Nanobody design against a DUF86 domain-containing protein

Target, a DUF86 domain-containing protein from Comamonadaceae: MLSRMQCDIVRECAGAVAVLTRELEDEGELFASPNTLRDVEAHLLAAAQTLAHLSPALQTRLGWIDWRGWEALRGALEADRRPRRDEVWYAVRALLPATVHLIEQLRRVEPVWFEIAY

Starting nanobody, numbered sequentially along the chain: QVQLQESGGGLVQPGSSLRLSCAASGFTFSFYAMHWVRQAPGKGPEWVSSINQKGSHTNYATSVKGRFSISRDNPSKTLYLQMNSLRPEDSAVYYCARSPPGYPGGDLDEIDYRGQGTQVTVSS

All structures and binding effects described here are computed, and none is measured.

1. The replacement Y103→L in the binder's CDR3 gives a large predicted loss. In the starting design, Y103 rests against target H101, while the leucine mutant has no reliable binding pose. A branched aliphatic side chain may be a poor substitute for a flat ring beside histidine. The starting design remains the current lead.

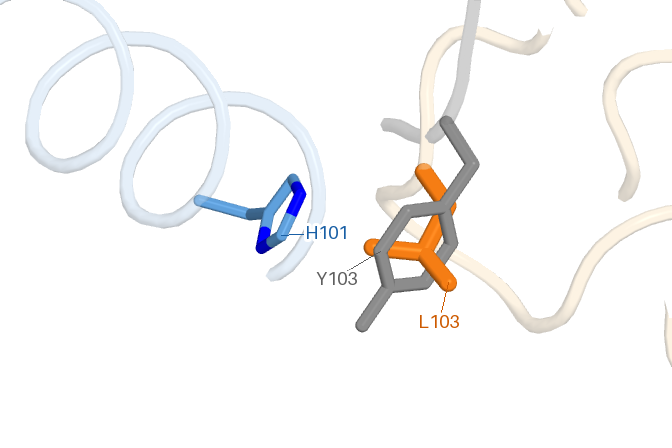
Y103→L beside target H101, with the old side chain in gray, the new one in orange and the target in blue. Dashes in these pictures mark polar contacts in a single prediction; only those that persist from model to model count as bonds in the text.

2. With G102→M, also in CDR3, predicted affinity decreases sharply. The glycine only grazes target W64, A98, H101 and L102, which might look like room to fill, but the methionine mutant cannot be placed with confidence. The space may be too tight, or the loop may need glycine's backbone freedom.

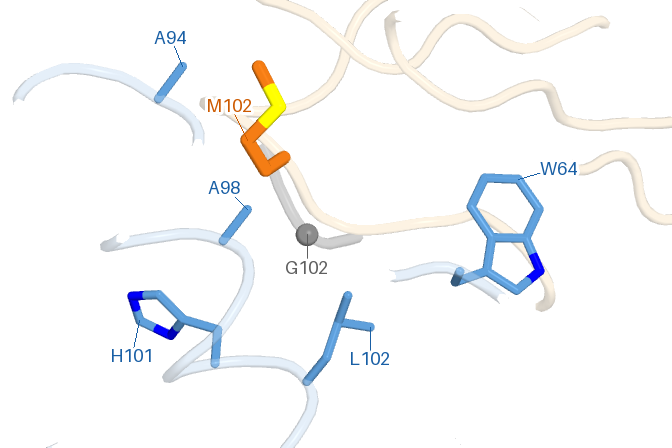
G102→M among target W64, A94, A98, H101 and L102.

3. P104→W is predicted to destabilize the complex severely. This CDR3 proline sits against target W64 and L102, and with tryptophan no convincing complex emerges. Proline offers a compact nonpolar surface and restrains the backbone, and the much bulkier indole probably does neither job.

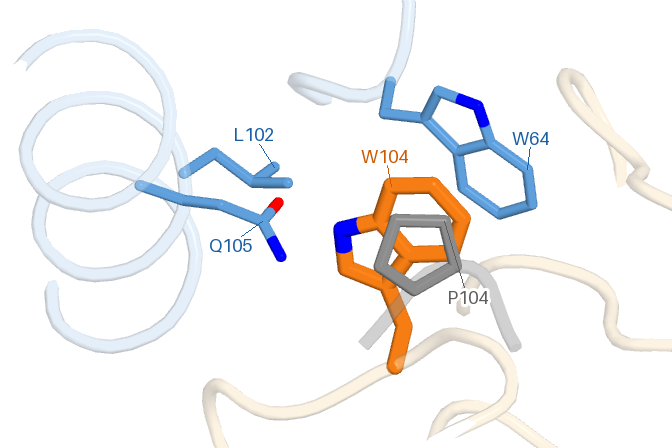
P104→W with target W64, L102 and Q105.

4. The CDR1 mutant S30→F is expected to be a much weaker binder. S30 makes only glancing contact with target Y90. A phenylalanine could in principle stack on that ring, but the mutant's pose is uncertain, and the faint original contact does not explain so large a loss.

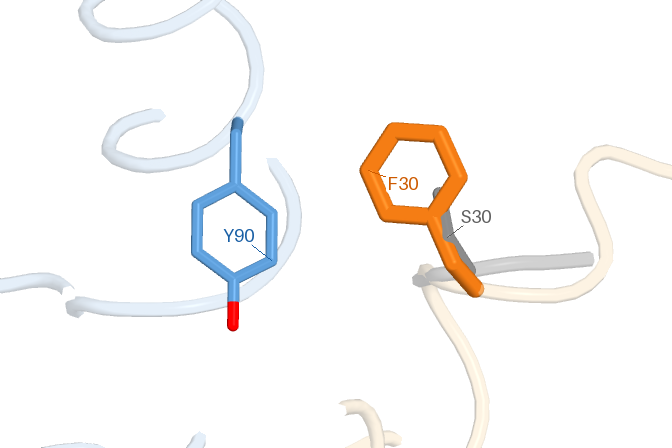
S30→F near target Y90.

5. Two CDR2 replacements, I51→M and H57→Y, together bring a predicted gain. Binder residue 51 hardly reaches target W64 in either form. Y57 gives up the histidine's hydrogen bond to the backbone of target G63 but still lies against G63 and W64, and the backbone of binder P101 gains a hydrogen bond to that same tryptophan. The larger ring may seat the binder better around it, although neither replacement can be credited alone. This mutant becomes the current lead.

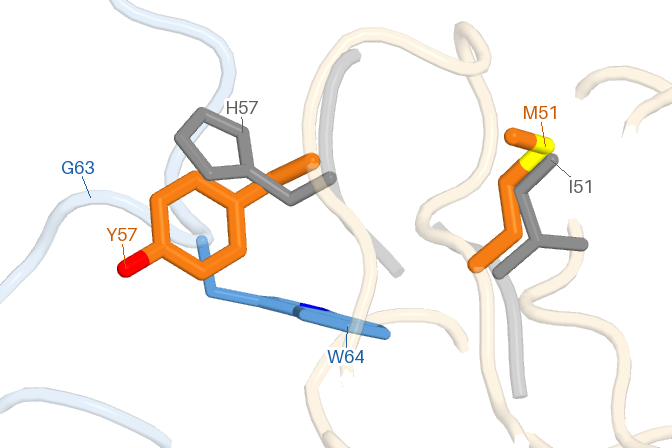
H57→Y and I51→M with target G63 and W64.

6. Predicted affinity increases with K54→R in CDR2. In the current lead, the lysine contacts target D66 and Y90. Arginine instead lies against target D66 and R68 and forms a salt bridge with D66. Its broad guanidinium group pairs well with a carboxylate, which appears to outweigh the nearby positive charge of target R68. The current lead now carries M51, R54 and Y57.

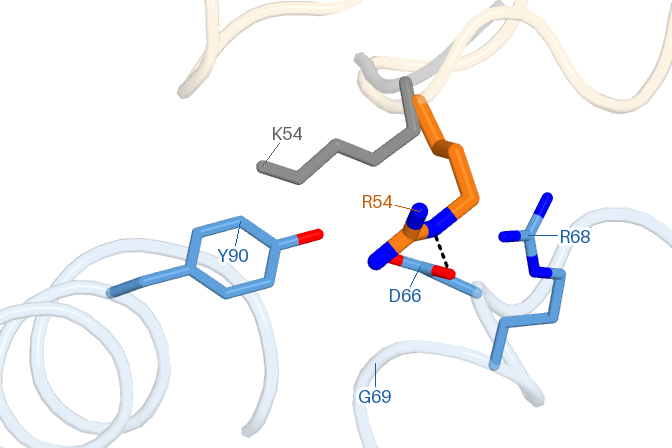
K54→R with target D66, R68, G69 and Y90.

7. Combining A33→F in CDR1 with N52→L in CDR2 produces a large predicted loss. A33 merely brushes target W64, whereas N52 presses against it and hydrogen bonds to its backbone. The mutant has no dependable pose. Leucine's side chain cannot make that bond, and phenylalanine may crowd the tryptophan, but this pair does not separate the effects.

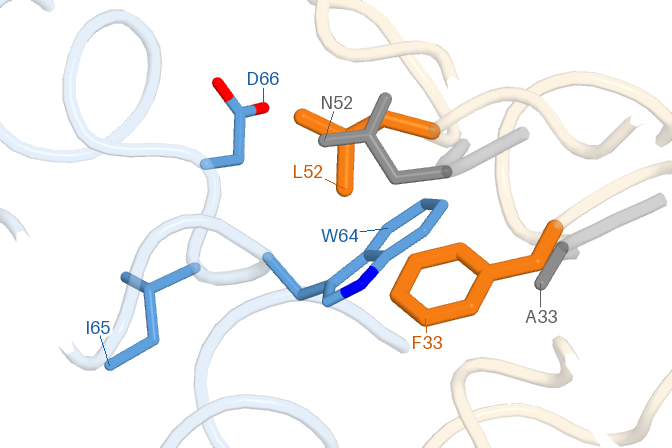
N52→L and A33→F with target W64, I65 and D66.

8. G102→E is predicted to destabilize the complex greatly. Glutamate makes real contact with target A98 and H101, which glycine only skims, and binder A33 now meets target W64. However, binder P101 loses its contact with target A94. Since methionine also fares badly here, the likely problem is that a long side chain disturbs how CDR3 sits, whether charged or not.

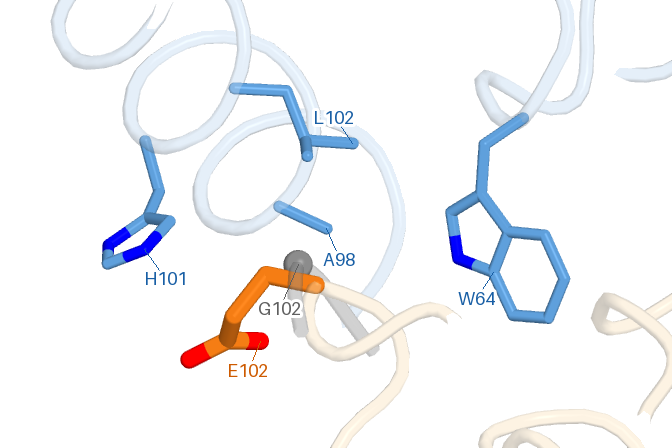
G102→E among target W64, A98, H101 and L102.

9. The mutant with Y57→H and P101→Y is expected to be a far weaker binder. H57 recovers its hydrogen bond to the backbone of target G63. Binder P101 lies on target A94 and A98 and bonds through its backbone to W64, while Y101 loses that bond and contacts target P97, A98 and H101. The bond from binder Q53 to target Y90 also goes, as does the contact of binder Y103 with target H101. Binder R54 now touches target Y90 and binder E110 hydrogen bonds to target H101, but these do not compensate. The bulky tyrosine may displace CDR3, though the reversion at 57 could share the blame.

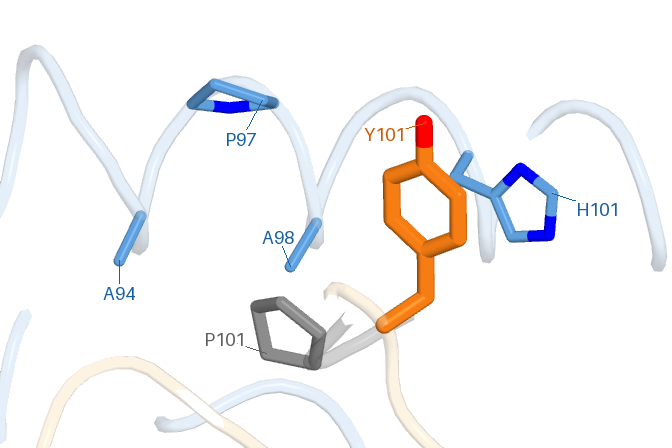
P101→Y with target A94, P97, A98 and H101.

10. Predicted affinity decreases steeply when F31→M in CDR1 is paired with Q53→Y in CDR2. F31 nestles against a helical patch of target W89, Y90, R93 and A94, and Q53 both touches and hydrogen bonds to target Y90. No trustworthy pose is found for the mutant. Both replacements alter the hold on that tyrosine, so either could be responsible.

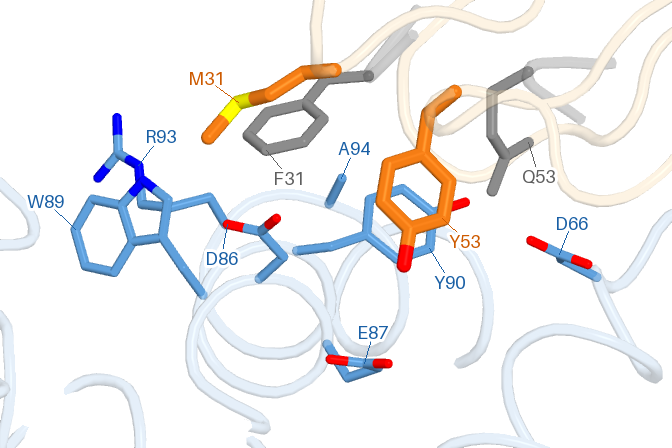
F31→M and Q53→Y with target residues including W89, Y90, R93 and A94.

11. A large predicted loss follows from F31→I together with Y57→L. These remove the binder's rings from the patch around target Y90 and from target G63 and W64, and the binding mode becomes uncertain. Both new side chains are hydrophobic, which suggests that shape or aromatic character matters at one site at least.

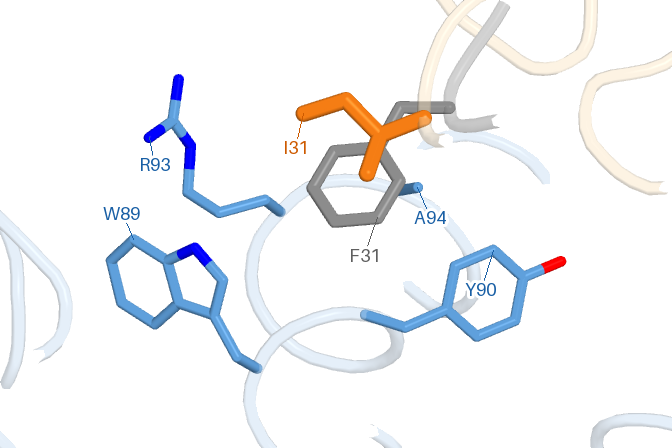
F31→I against target W89, Y90, R93 and A94.

12. N52→R is predicted to destabilize the complex substantially. The pose shifts, and arginine trades the asparagine's hydrogen bond and packing at target W64 for a salt bridge with target D66 and contact with R68. Binder Y57 and P104 now reach target R68 and D66, respectively, but binder S50 leaves target W64 and binder R54 loses D66 altogether. The new salt bridge thus only takes the place of an existing one, apparently at the cost of the fit around the tryptophan.

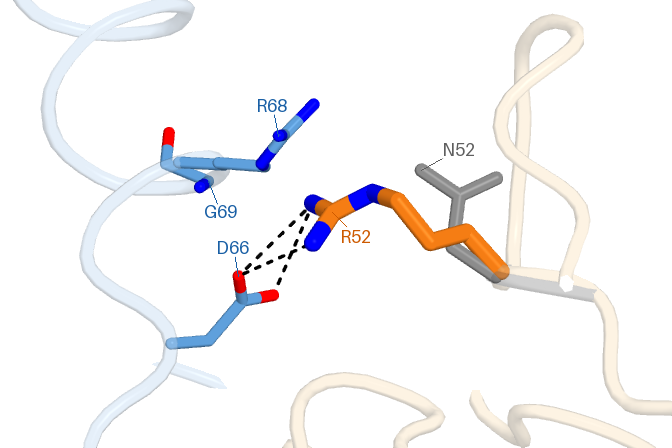
N52→R with target D66, R68 and G69, the old binder laid onto the new pose.

13. With M51→I and Y103→L, the nanobody is expected to be a much weaker binder. M51 scarcely contacts target W64, Y103 leans on target H101, and the mutant cannot be positioned reliably. Y103→L alone has the same effect in mutant 1, so it probably suffices here, and little can be learned about position 51.

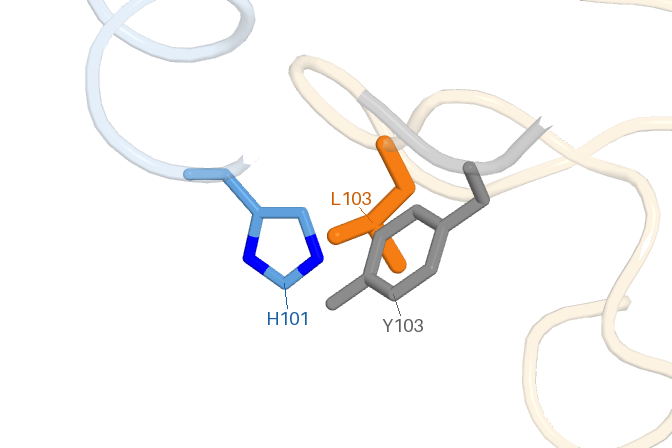
Y103→L beside target H101, with the mutant laid onto the earlier design's pose.

14. For Y57→V, predicted affinity decreases markedly. Valine still touches target W64 but no longer reaches G63, and binder S50 loses its contact with the tryptophan. A new hydrogen bond from the backbone of binder G102 to target H101 does not make up for this. The short, branched side chain seems unable to cover the target loop as tyrosine does.

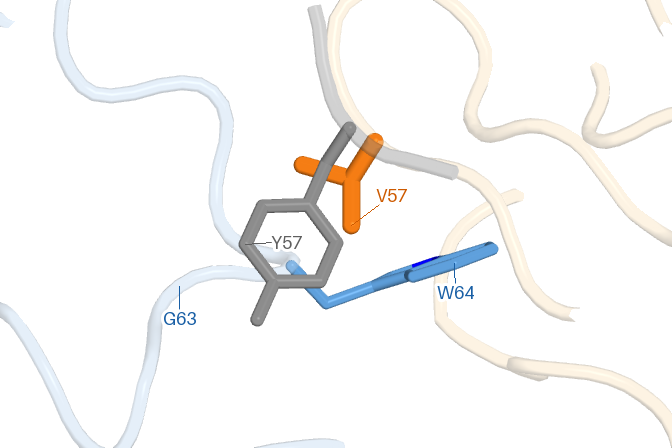
Y57→V with target G63 and W64.

15. On its own, N52→L causes a large predicted loss. Leucine is close to asparagine in size but has no amide to bond with the backbone of target W64, and no well-defined complex results. This replacement could therefore account for mutant 7 without A33→F. Together with the arginine result, it suggests that position 52 needs a short polar side chain with the geometry for that bond.

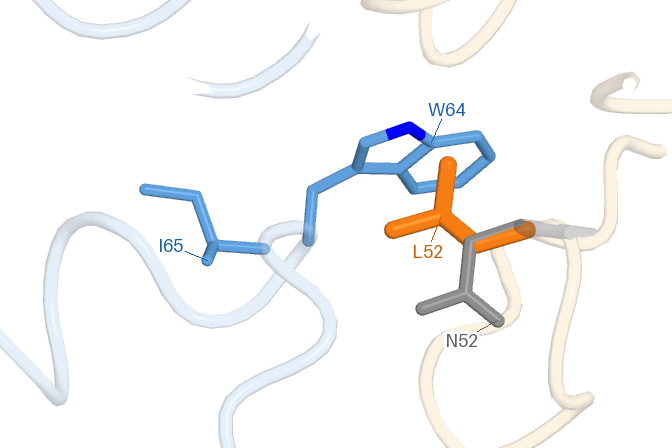
N52→L near target W64 and I65, with the mutant laid onto the earlier design's pose.

16. Y57→H combined with Y103→F is predicted to destabilize the complex strongly. Locally, little seems lost: H57 contacts target G63 and W64 and bonds to the G63 backbone, and F103 still meets target H101. Yet target W64 loses its hydrogen bonds with binder N52 and P101 and its contact with binder S50, gaining only binder N59. Conservative replacements can apparently loosen a neighbouring network, although which one does so here is unresolved.

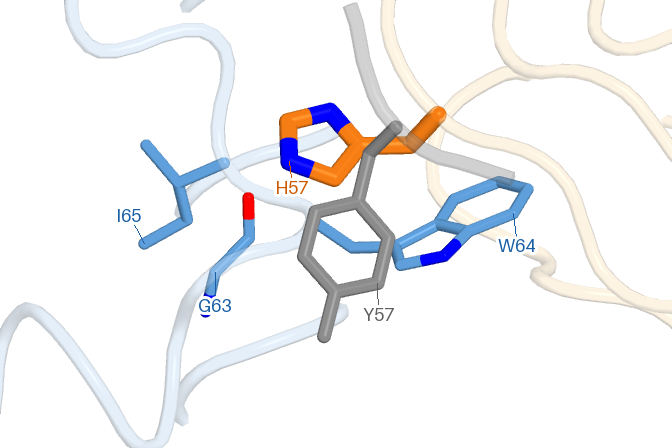
Y57→H with target G63, W64 and I65.

17. The CDR2 mutant S50→L is expected to be a far weaker binder. In the current lead, the small serine sits directly against target W64, and with leucine the model finds no credible arrangement. There is probably no room for extra bulk, even of a kind that usually suits tryptophan.

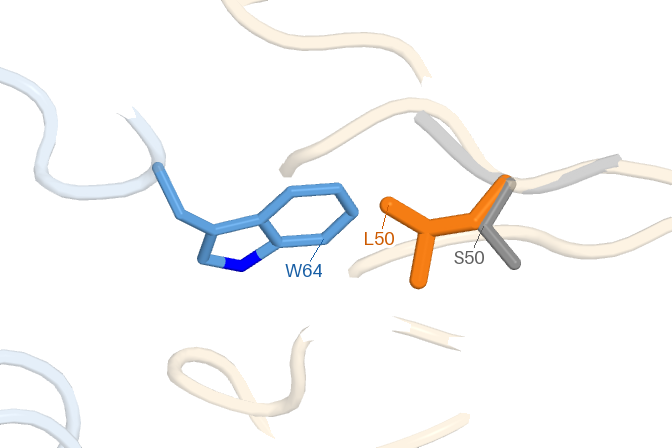
S50→L beside target W64, with the mutant laid onto the earlier design's pose.

18. Q53→G gives a large predicted loss. Glycine removes the side chain that lies along target Y90 and hydrogen bonds to it, and the mutant's placement is unreliable. Losing those interactions is the simplest explanation, though added flexibility in CDR2 may contribute.

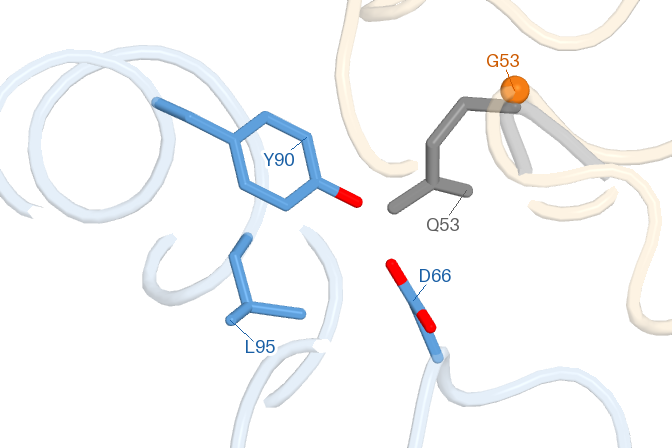
Q53→G with target D66, Y90 and L95, the mutant laid onto the earlier design's pose.

The best design overall is mutant 6, carrying I51→M, K54→R and H57→Y. It is expected to be a much stronger binder than the starting nanobody, and its interface is modelled with confidence.

Final sequence: QVQLQESGGGLVQPGSSLRLSCAASGFTFSFYAMHWVRQAPGKGPEWVSSMNQRGSYTNYATSVKGRFSISRDNPSKTLYLQMNSLRPEDSAVYYCARSPPGYPGGDLDEIDYRGQGTQVTVSS

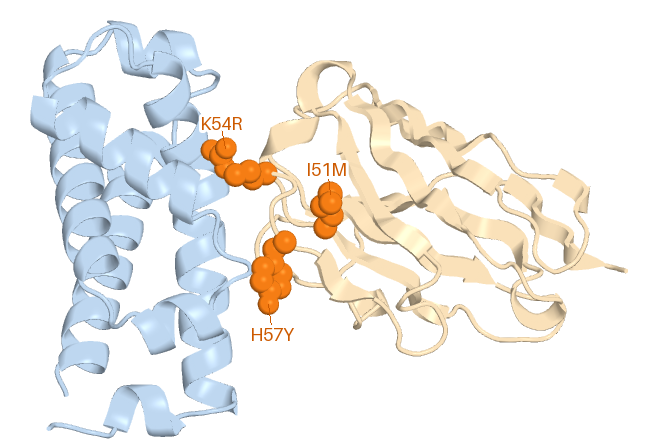
The whole final complex, with the target in pale blue, the binder in pale orange and the side chains that differ from the start as orange spheres.

The predictions favor a binder that closely surrounds the target's loop residue W64. On the binder, that means a small serine at 50, an asparagine at 52 to bond to the target backbone, and a tyrosine at 57 to cover target G63 and W64. From CDR3, the backbone of P101 bonds to the tryptophan while its ring rests on target A94 and A98, and the compact P104 meets target W64 and L102. Arginine is favored over lysine at binder position 54, where it pairs with target D66. Binder M51 is carried along without a demonstrated contribution of its own.

Along the target's helical surface, the favored design places aromatic F31 on the patch around target Y90, uses Q53 to hydrogen bond to that tyrosine, and sets the ring of Y103 against target H101. The evidence for binder F31 and P101 is less direct, because they are replaced only alongside other residues.

The predictions argue against adding bulk at binder positions 30, 50, 102 and 104, trading the rings at 57 and 103 for aliphatic side chains, and removing the amides at 52 and 53. They also disfavor new contacts, even salt bridges, that come at the expense of the fit around target W64.